# Editing a nanobody against a DOMON-like domain-containing protein

The target is a DOMON-like domain-containing protein from Alphaproteobacteria.

Target sequence: MHELVLHPDCVAGPIKRVSAAIQPTPDGCRAKFRLDGDIGQIKVPVHAASERMDNLWKTTCFEIFWQPHGGSSYREFNLSPSSRWAAYDFDGFRENSRDAPVPAIAIACAAHDAKLELEAGIASALPLPADVALNAIVEDVDGNIEFWALAFADGKPEFHSDICRALTLEPL

Starting nanobody, numbered sequentially rather than by an antibody scheme: QVQLQESGGGLVQAGGSLRLSCAASGNIFLGESMGWYRQAPGKEREFVAAIFGVDLTVYADSVKGRFTISRDNAKNTVYLQMNSLKPEDTAVYYCASFVEPYWGQGTQVTVSS

A model of the two together, with the target as the first chain:
């Protein structure tokens, strides 16, 4: 598990620690995210159908950015506690955004008083080696937003920055 | 190459049960994510269920609570247990792998009222 850092512009809120892990598989990857803190003070999207949906990042949501070595293209995954998900391809920094051809993502989420755990299985073409970002967006009950990542570039939170892709995955 | 063969379809009365099997052969099956899709006459193929690795499953809302996907890695087989069947479940059921998508030939399930 990697510990994520809160963006310096964020006010400390109900979540004290965020951690994440990712493991490549022959057909995609498996990821885990954990929030430690007062889960009753954050918005946790209610369970819904496992379907692709846009704009999941506007509330509590987890993200993976996957950039294979050798180019500027990357794939963004948005993973909701509701079981909804999204996947997008980019040719470079926010360039030519389009839906990625991902057939399915499975999400299991368990929320308790002091922790939330999310596990995802992703069936996706994810070339290796790659640089990867692991992010969390946490919305509290008052509408304040926390941004968590492996690393942040200077300035405003920008999850598309290659600085955030601080984890290198080697070939299997 | 992966080859997928579905079996276990047939005619069943509403409220009944069937178990579909998807036998995988070829180069690799262990750890590969597998799914079931179905296609009713005149409709697009729709997602039914998937299993990721050994323990992570997802279901379409229309089958949740009634269908269970599972796998037996020793037999290279994925199963779909279908309980409380409804006429709306009538379709050809397809097994699929996701990454290099291989599809089986399909097995017909017909649920009579």
């Amino acid at each position: 598990m990697h510990e994520l850092v809160l963006h310096p512009d964020c006010v400390a809120g109900p979540i004290k620690r965020v951690s994440a892990a990712i493991q490549p598989t022959p057909d995609g990857c498996r990821a885990k995210f954990r929030l430690d803190g007062d889960i009753g003070q954050i918005k946790v999207p209610v369970h819904a159908a496992s379907e692709r949906m846009d704009n999941l990042w506007k509330t509590t949501c987890f993200e993976i950015f996957w950039q294979p070595h050798g180019g500027s293209s990357y794939r963004e995954f948005n993973l909701s506690p509701s079981s909804r998900w999204a996947a997008y391809d980019f040719d470079g920094f926010r360039e030519n955004s389009r839906d990625a051809p991902v057939p399915a993502i499975a999400i299991a989420c368990a929320a308790h008083d002091a922790k939330l755990e999310l596990e995802a299985g992703i069936a996706s073409a994810l070339p290796l080696p790659a640089d990867v970002a692991l992010n969390a967006i946490v919305e509290d009950v008052d509408g304040n937003i926390e941004f968590w990542a492996l690393a942040f570039a200077d300035g405003k939170p920008e999850f598309h920055s290659d600085i955030c892709r601080a984890l290198t995955l080697e070939p299997l | 190459q992966v080859q997928l063969q579905e079996s276990g379809g047939g005619l069943v009365q509403a409220g009944g049960s069937l178990r579909l099997s998807c036998a995988a052969s070829g180069n690799i099956f262990l750890g590969e994510s597998m799914g079931w899709y179905r296609q009713a006459p005149g409709k697009e193929r729709e997602f039914v269920a998937a299993i990721f690795g050994v323990d992570l499953t997802v279901y379409a809302d229309s089958v949740k609570g009634r269908f269970t996907i599972s796998r037996d890695n020793a037999k290279n087989t994925v199963y779909l247990q279908m309980n409380s069947l409804k006429p709306e479940d009538t379709a050809v059921y397809y097994c699929a792998s996701f990454v290099e998508p291989y599809w089986g030939q399909g097995t017909q399930v017909t649920v009579s009222s």

All structures and binding outcomes here are computed predictions, with no experiment behind them.

## Round 1: L56I

Binder L56, in CDR2, becomes isoleucine. The starting nanobody cannot be placed reliably on the target, so none of its residues has known contacts. Carrying L56I, the modelled complex appears less stable than the start, which remains the best design so far. The variant's placement is also uncertain. Isoleucine branches closer to the backbone than leucine, so shape may matter here.

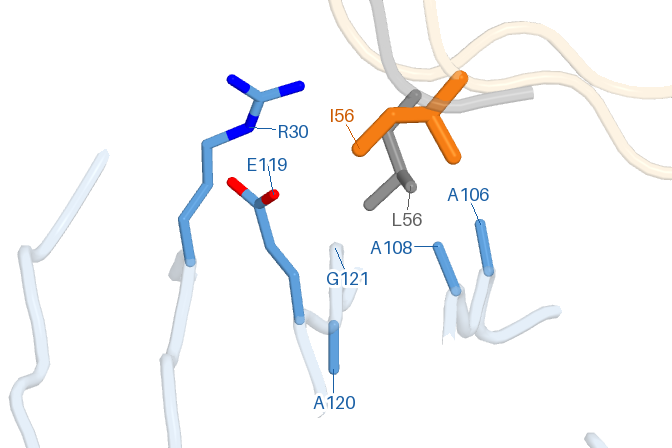
L56I with target R30, A106, A108 and A120, showing the old side chain in gray, the new one in orange and target residues in blue. Throughout, dashed lines are the polar contacts of just the one model drawn; the text counts only contacts that most of the models share.

## Round 2: G53Q

Binder G53, in CDR2, gains the long polar side chain of glutamine. In silico, the G53Q variant's affinity declines relative to the start. No dependable pose emerges, so contacts cannot explain the loss.

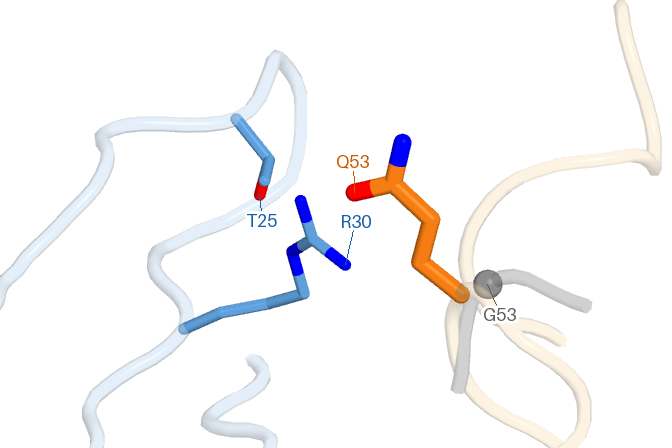
G53Q with target T25 and R30.

## Round 3: V58Q

Glutamine replaces binder V58, a small hydrophobic residue in CDR2. The V58Q variant is one to drop, as it is predicted to bind worse than the start. Its contacts are unresolved, though a longer, more polar side chain may suit this position poorly.

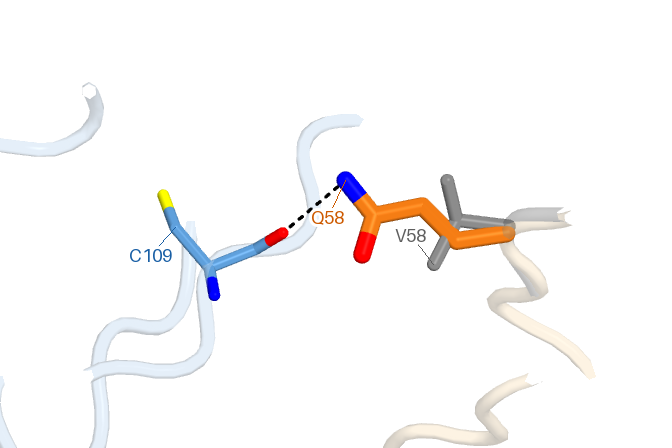
V58Q with target C109, the old binder laid onto the new pose.

## Round 4: G53Y

This replacement puts a large aromatic ring at binder G53. What G53Y does, basically, is leave predicted binding about where it was, and the start is retained. The pose is still uncertain. Since tyrosine is tolerated, bulk alone is unlikely to explain the loss with glutamine.

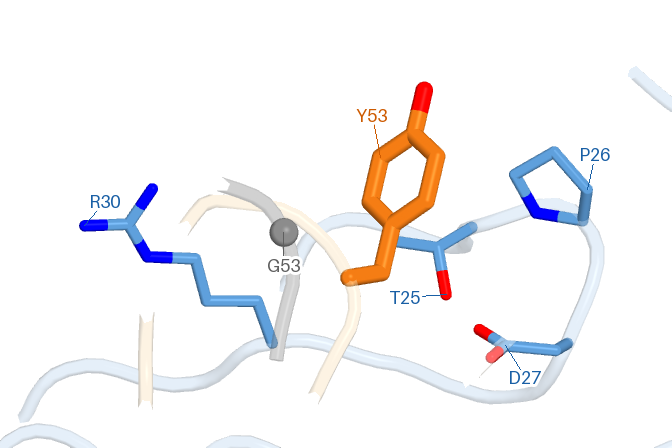
G53Y with target T25, P26, D27 and R30.

## Round 5: F52T

Binder F52, in CDR2, trades its aromatic ring for a small, polar threonine. For predicted binding to the target, F52T is detrimental compared with the start. No contacts can be assigned, but the loss of hydrophobic surface is a plausible cause.

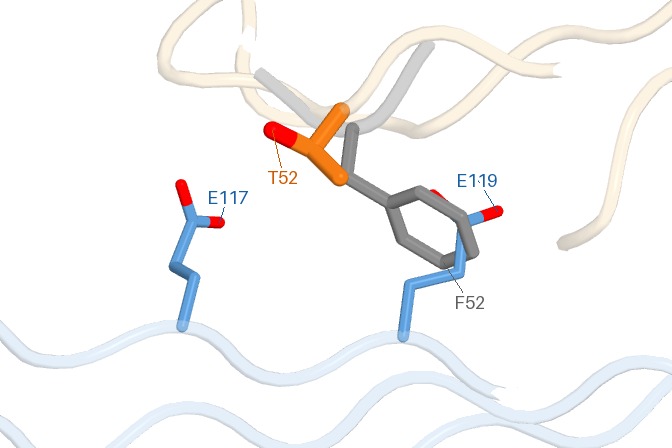
F52T with target E117 and E119, the old binder laid onto the new pose.

## Round 6: S33R

Binder S33, in CDR1, becomes a long, positively charged arginine. Following S33R, modelled binding is reduced relative to the start. Either size or charge could be responsible, and there is no trustworthy structure to distinguish them.

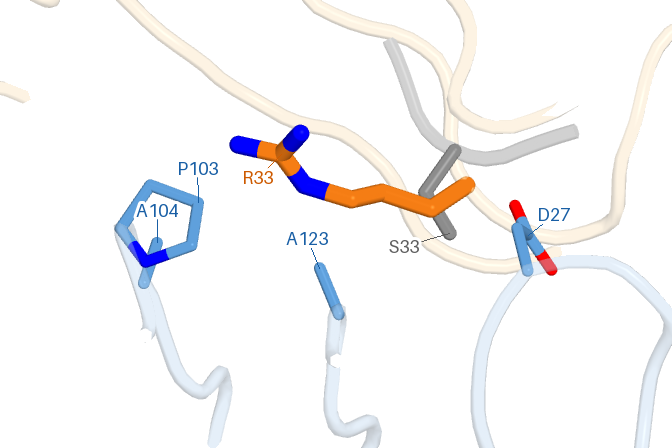
S33R with target D27, P103, A104 and A123.

## Round 7: G53S/V58A

Two CDR2 replacements come together: binder G53 gains a small polar side chain, and V58 shrinks to alanine. Carrying G53S/V58A, the computed complex appears less stable than the start. The pose remains unsettled, and the loss cannot be assigned to either replacement alone.

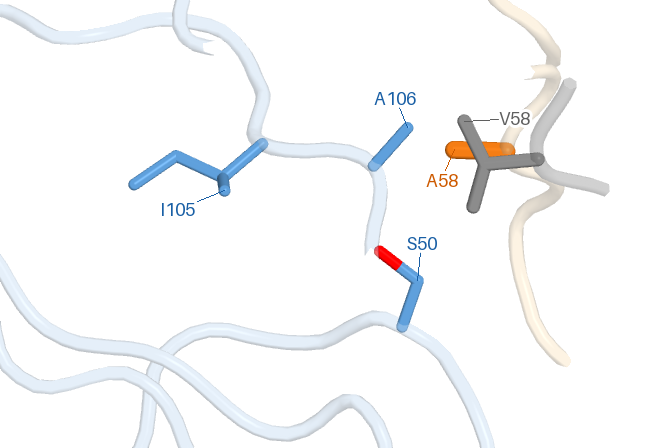
V58A with target S50, I105 and A106.

## Round 8: L56V

Binder L56 is shortened to valine. In silico, the L56V variant's affinity falls below that of the start, again without reliable contacts. Valine and isoleucine both branch at the beta carbon, which suggests that this position prefers leucine's more distant branch point.

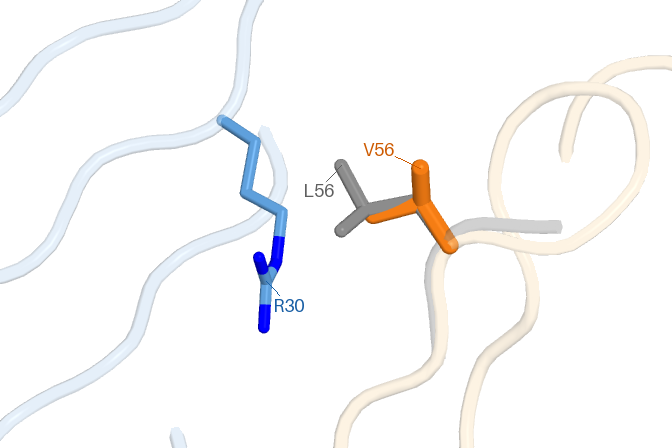
L56V with target R30, the old binder laid onto the new pose.

## Round 9: S33I/F52I

Isoleucine replaces both binder S33 and F52. The S33I/F52I variant is dropped, with weaker predicted binding than the start. Its position on the target is unclear. Extra bulk at 33 or the missing ring at 52 would each fit the earlier single replacements.

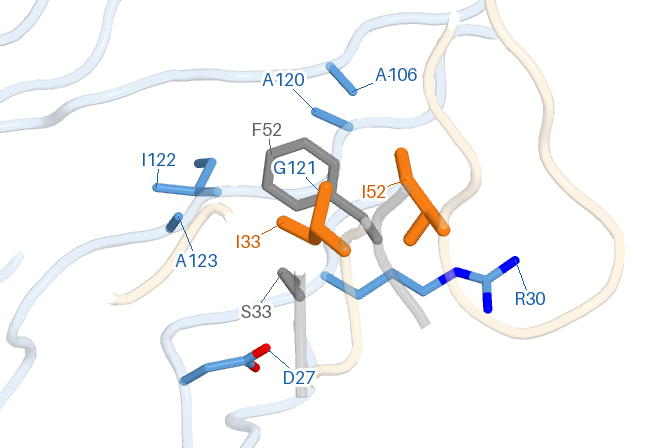
S33I/F52I with target D27, R30, A106 and G121 to A123.

## Round 10: D55G/F98L

Binder D55, in CDR2, loses its acidic side chain, while F98, in CDR3, becomes leucine. What D55G/F98L does, in the model, is leave binding roughly as it was, so the start stays the best design so far. No firm pose results. Both replacements could be neutral, or their effects could cancel.

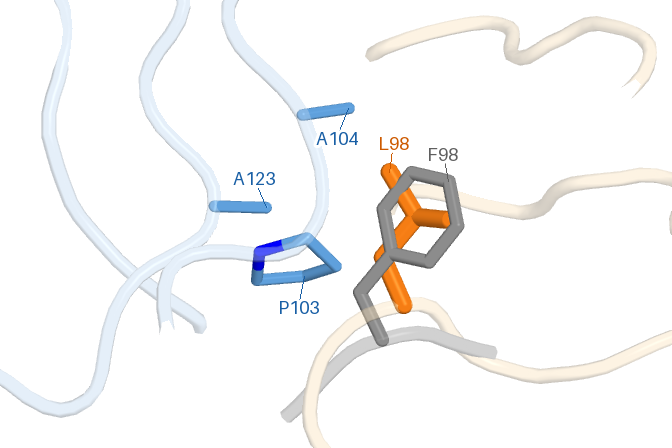
F98L with target P103, A104 and A123.

## Round 11: F52E/L56W

Binder F52 becomes a negatively charged glutamate, and L56 a bulky tryptophan. For computed binding, F52E/L56W is detrimental relative to the start. The contacts are undetermined, but a charge in place of a hydrophobic ring, or crowding at 56, could account for the decline.

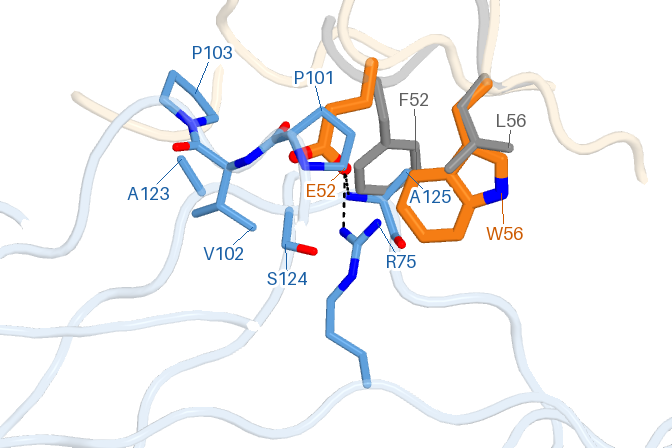
F52E/L56W with target R75, P101 to P103 and A123 to A125, the old binder laid onto the new pose.

## Round 12: V99L

Binder V99, in CDR3, grows by one carbon to leucine. The valine has no established partners. Following V99L, predicted binding is greatly enhanced, and this variant becomes the best design so far.

The nanobody now has a credible pose, with L99 resting against P26 and D27 in a target loop. Leucine's extra reach may let it meet the nonpolar proline ring and help settle the whole binder into one orientation.

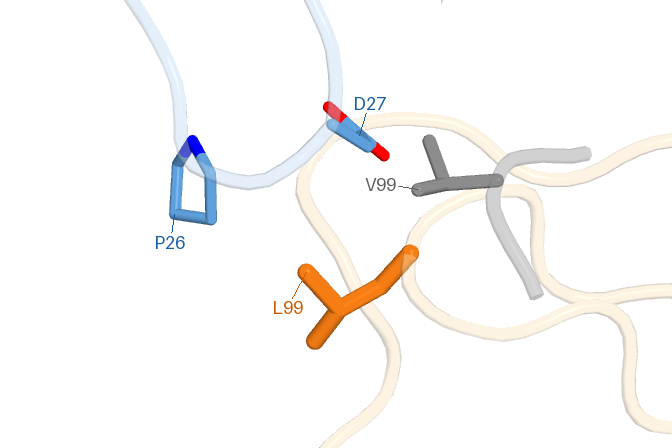
V99L with target P26 and D27.

## Round 13: F52M/L56V

In the V99L design, binder F52 becomes methionine and L56 becomes valine. F52 lies across two target strands, touching A104, I105, A106, G121, I122 and A123, while L56 meets target R30, A106 and A120. Carrying F52M/L56V, the modelled complex appears far less stable than the best design so far, and the pair is discarded.

The binder can no longer be placed with confidence. Alanine and glycine leave a shallow, nonpolar surface on a sheet, which a flat ring and a leucine probably cover better than a flexible methionine and a shorter valine. Each replacement's share of the loss is unknown.

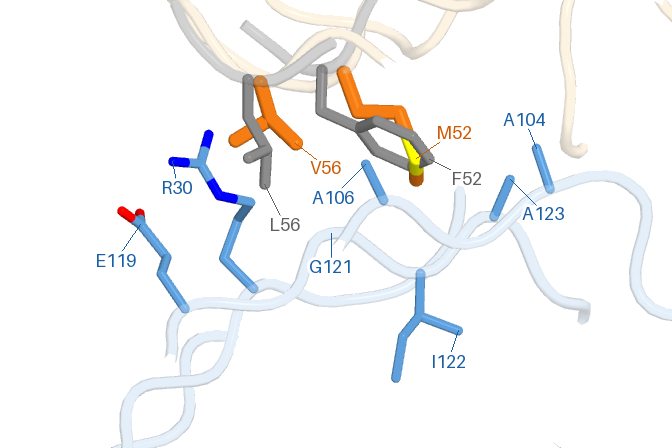
F52M/L56V with target R30, A104, A106 and G121 to A123, the variant laid onto the earlier design's pose.

## Round 14: E32R/V58A

Binder E32, in CDR1, reverses its charge to become arginine, and V58 becomes alanine. E32 touches target T25, makes a backbone hydrogen bond to D27 and forms a salt bridge with R30. V58 sits against target A106. In silico, the E32R/V58A variant's affinity improves over the V99L design, and both replacements are carried forward.

R32 only grazes target D27, while A58 keeps the contact with A106. Binder L99 also loses target P26 and gains S124. These contacts do not readily explain the gain, since a salt bridge disappears. V58A was also part of the losing pair in round 7, but with a different partner and background, so neither replacement can take sole credit.

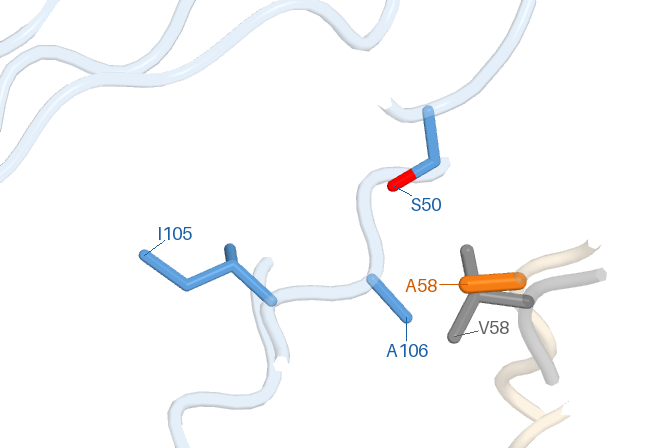
V58A with target S50, I105 and A106.

## Round 15: F98L

Binder F98 becomes leucine, this time as a single replacement. Its ring contacts target P103, A104 and A123. The F98L variant is a keeper: it is predicted to bind better than the best design so far, and takes its place.

L98 retains only target A123, so a smaller footprint accompanies the improvement. Leucine may fit this edge of the site with less crowding. The neutral result in round 10 could reflect the accompanying D55G, or a background that lacked a settled pose.

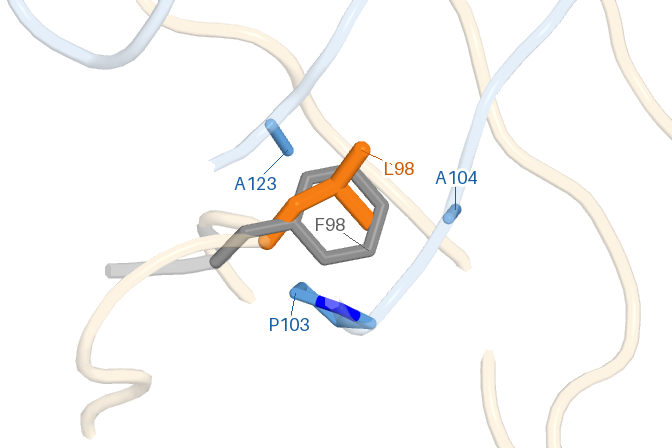
F98L with target P103, A104 and A123.

## Round 16: S33A

Binder S33, which makes a backbone hydrogen bond to target D27, loses its hydroxyl to become alanine. What S33A does, basically, is leave expected binding about the same, and serine is retained.

A33 makes the same backbone bond, so the hydroxyl seems dispensable. Together with the arginine and isoleucine variants, this suggests that being small is what counts here.

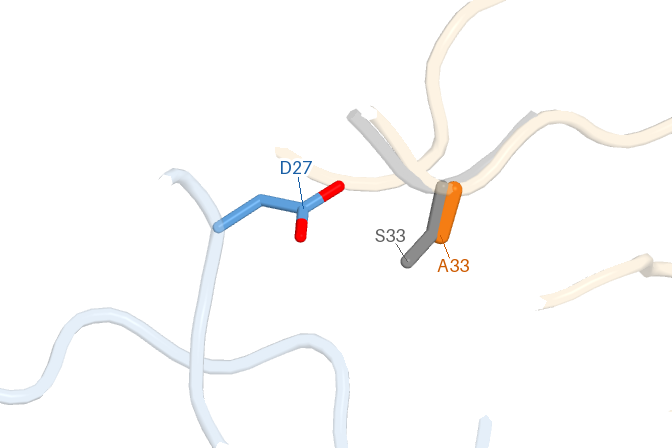
S33A with target D27.

## Round 17: R32W/Y59V

Binder R32 becomes tryptophan, and Y59, in CDR2, becomes valine. In the best design so far, R32 rests against target D27 and Y59 just brushes target S50. For predicted binding, R32W/Y59V is detrimental, and neither replacement is kept.

W32 contacts target T25, D27 and R30 and makes a backbone hydrogen bond to D27, while V59 still only skims S50. Elsewhere, binder K64 loses its hydrogen bond to the backbone of target A48. That loss may outweigh the tryptophan's added contacts, though either replacement could be the cause.

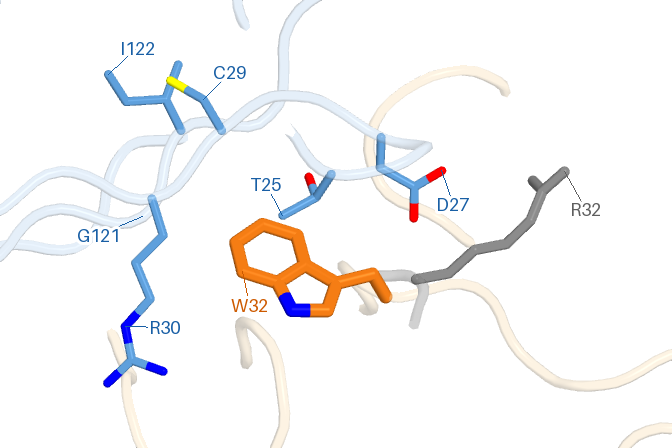
R32W with target T25, D27 and R30.

## The resulting design: E32R/V58A/F98L/V99L

The overall best is the design from round 15. It is predicted to bind far better than the start, with moderate confidence in its modelled interface.

Final sequence: QVQLQESGGGLVQAGGSLRLSCAASGNIFLGRSMGWYRQAPGKEREFVAAIFGVDLTAYADSVKGRFTISRDNAKNTVYLQMNSLKPEDTAVYYCASLLEPYWGQGTQVTVSS

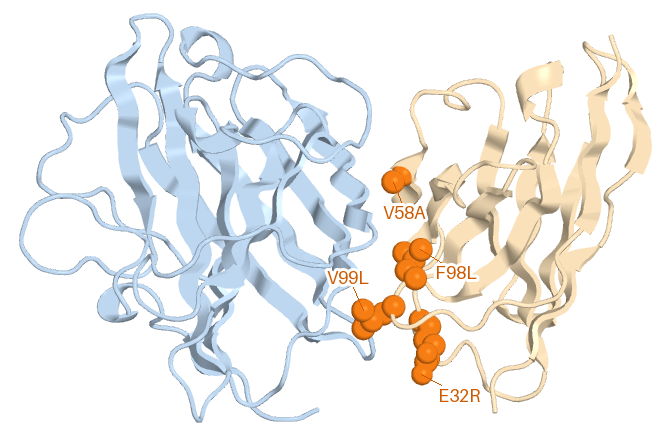
The whole final complex, with the target in pale blue, the binder in pale orange and the E32R/V58A/F98L/V99L side chains as orange spheres.

## What this target wants from a binder

The predictions favor hydrophobic coverage of the target's alanine-rich strands. Binder F52 spans target A104 to A106 and G121 to A123, and binder L56 meets R30, A106, A108 and A120. Phenylalanine and leucine are the preferred residues here, since every variant that changes either fares worse. Nearby, a small nonpolar residue at binder position 58 suits target A106.

In CDR3, the predictions favor two leucines. L99, which ends up against target D27 and S124, gives the largest gain, and L98, against target A123, adds a further one. In CDR1, position 33 seems to need a small residue, serine or alanine, with a backbone bond to target D27. R32 also lies against D27, but its benefit is seen only together with A58.

The binder's framework completes the modelled interface. F47 touches target A104, D61 touches A49, and K64 hydrogen bonds to H47 and the backbone of A48. None of these binder residues is tested by replacement.

The predictions argue against polar or smaller residues at binder position 52, beta-branched ones at 56, arginine at 33, and glutamine at 53 or 58. They also caution against judging a replacement by its added contacts: L98 touches less of the target than F98 does, yet gives better predicted binding.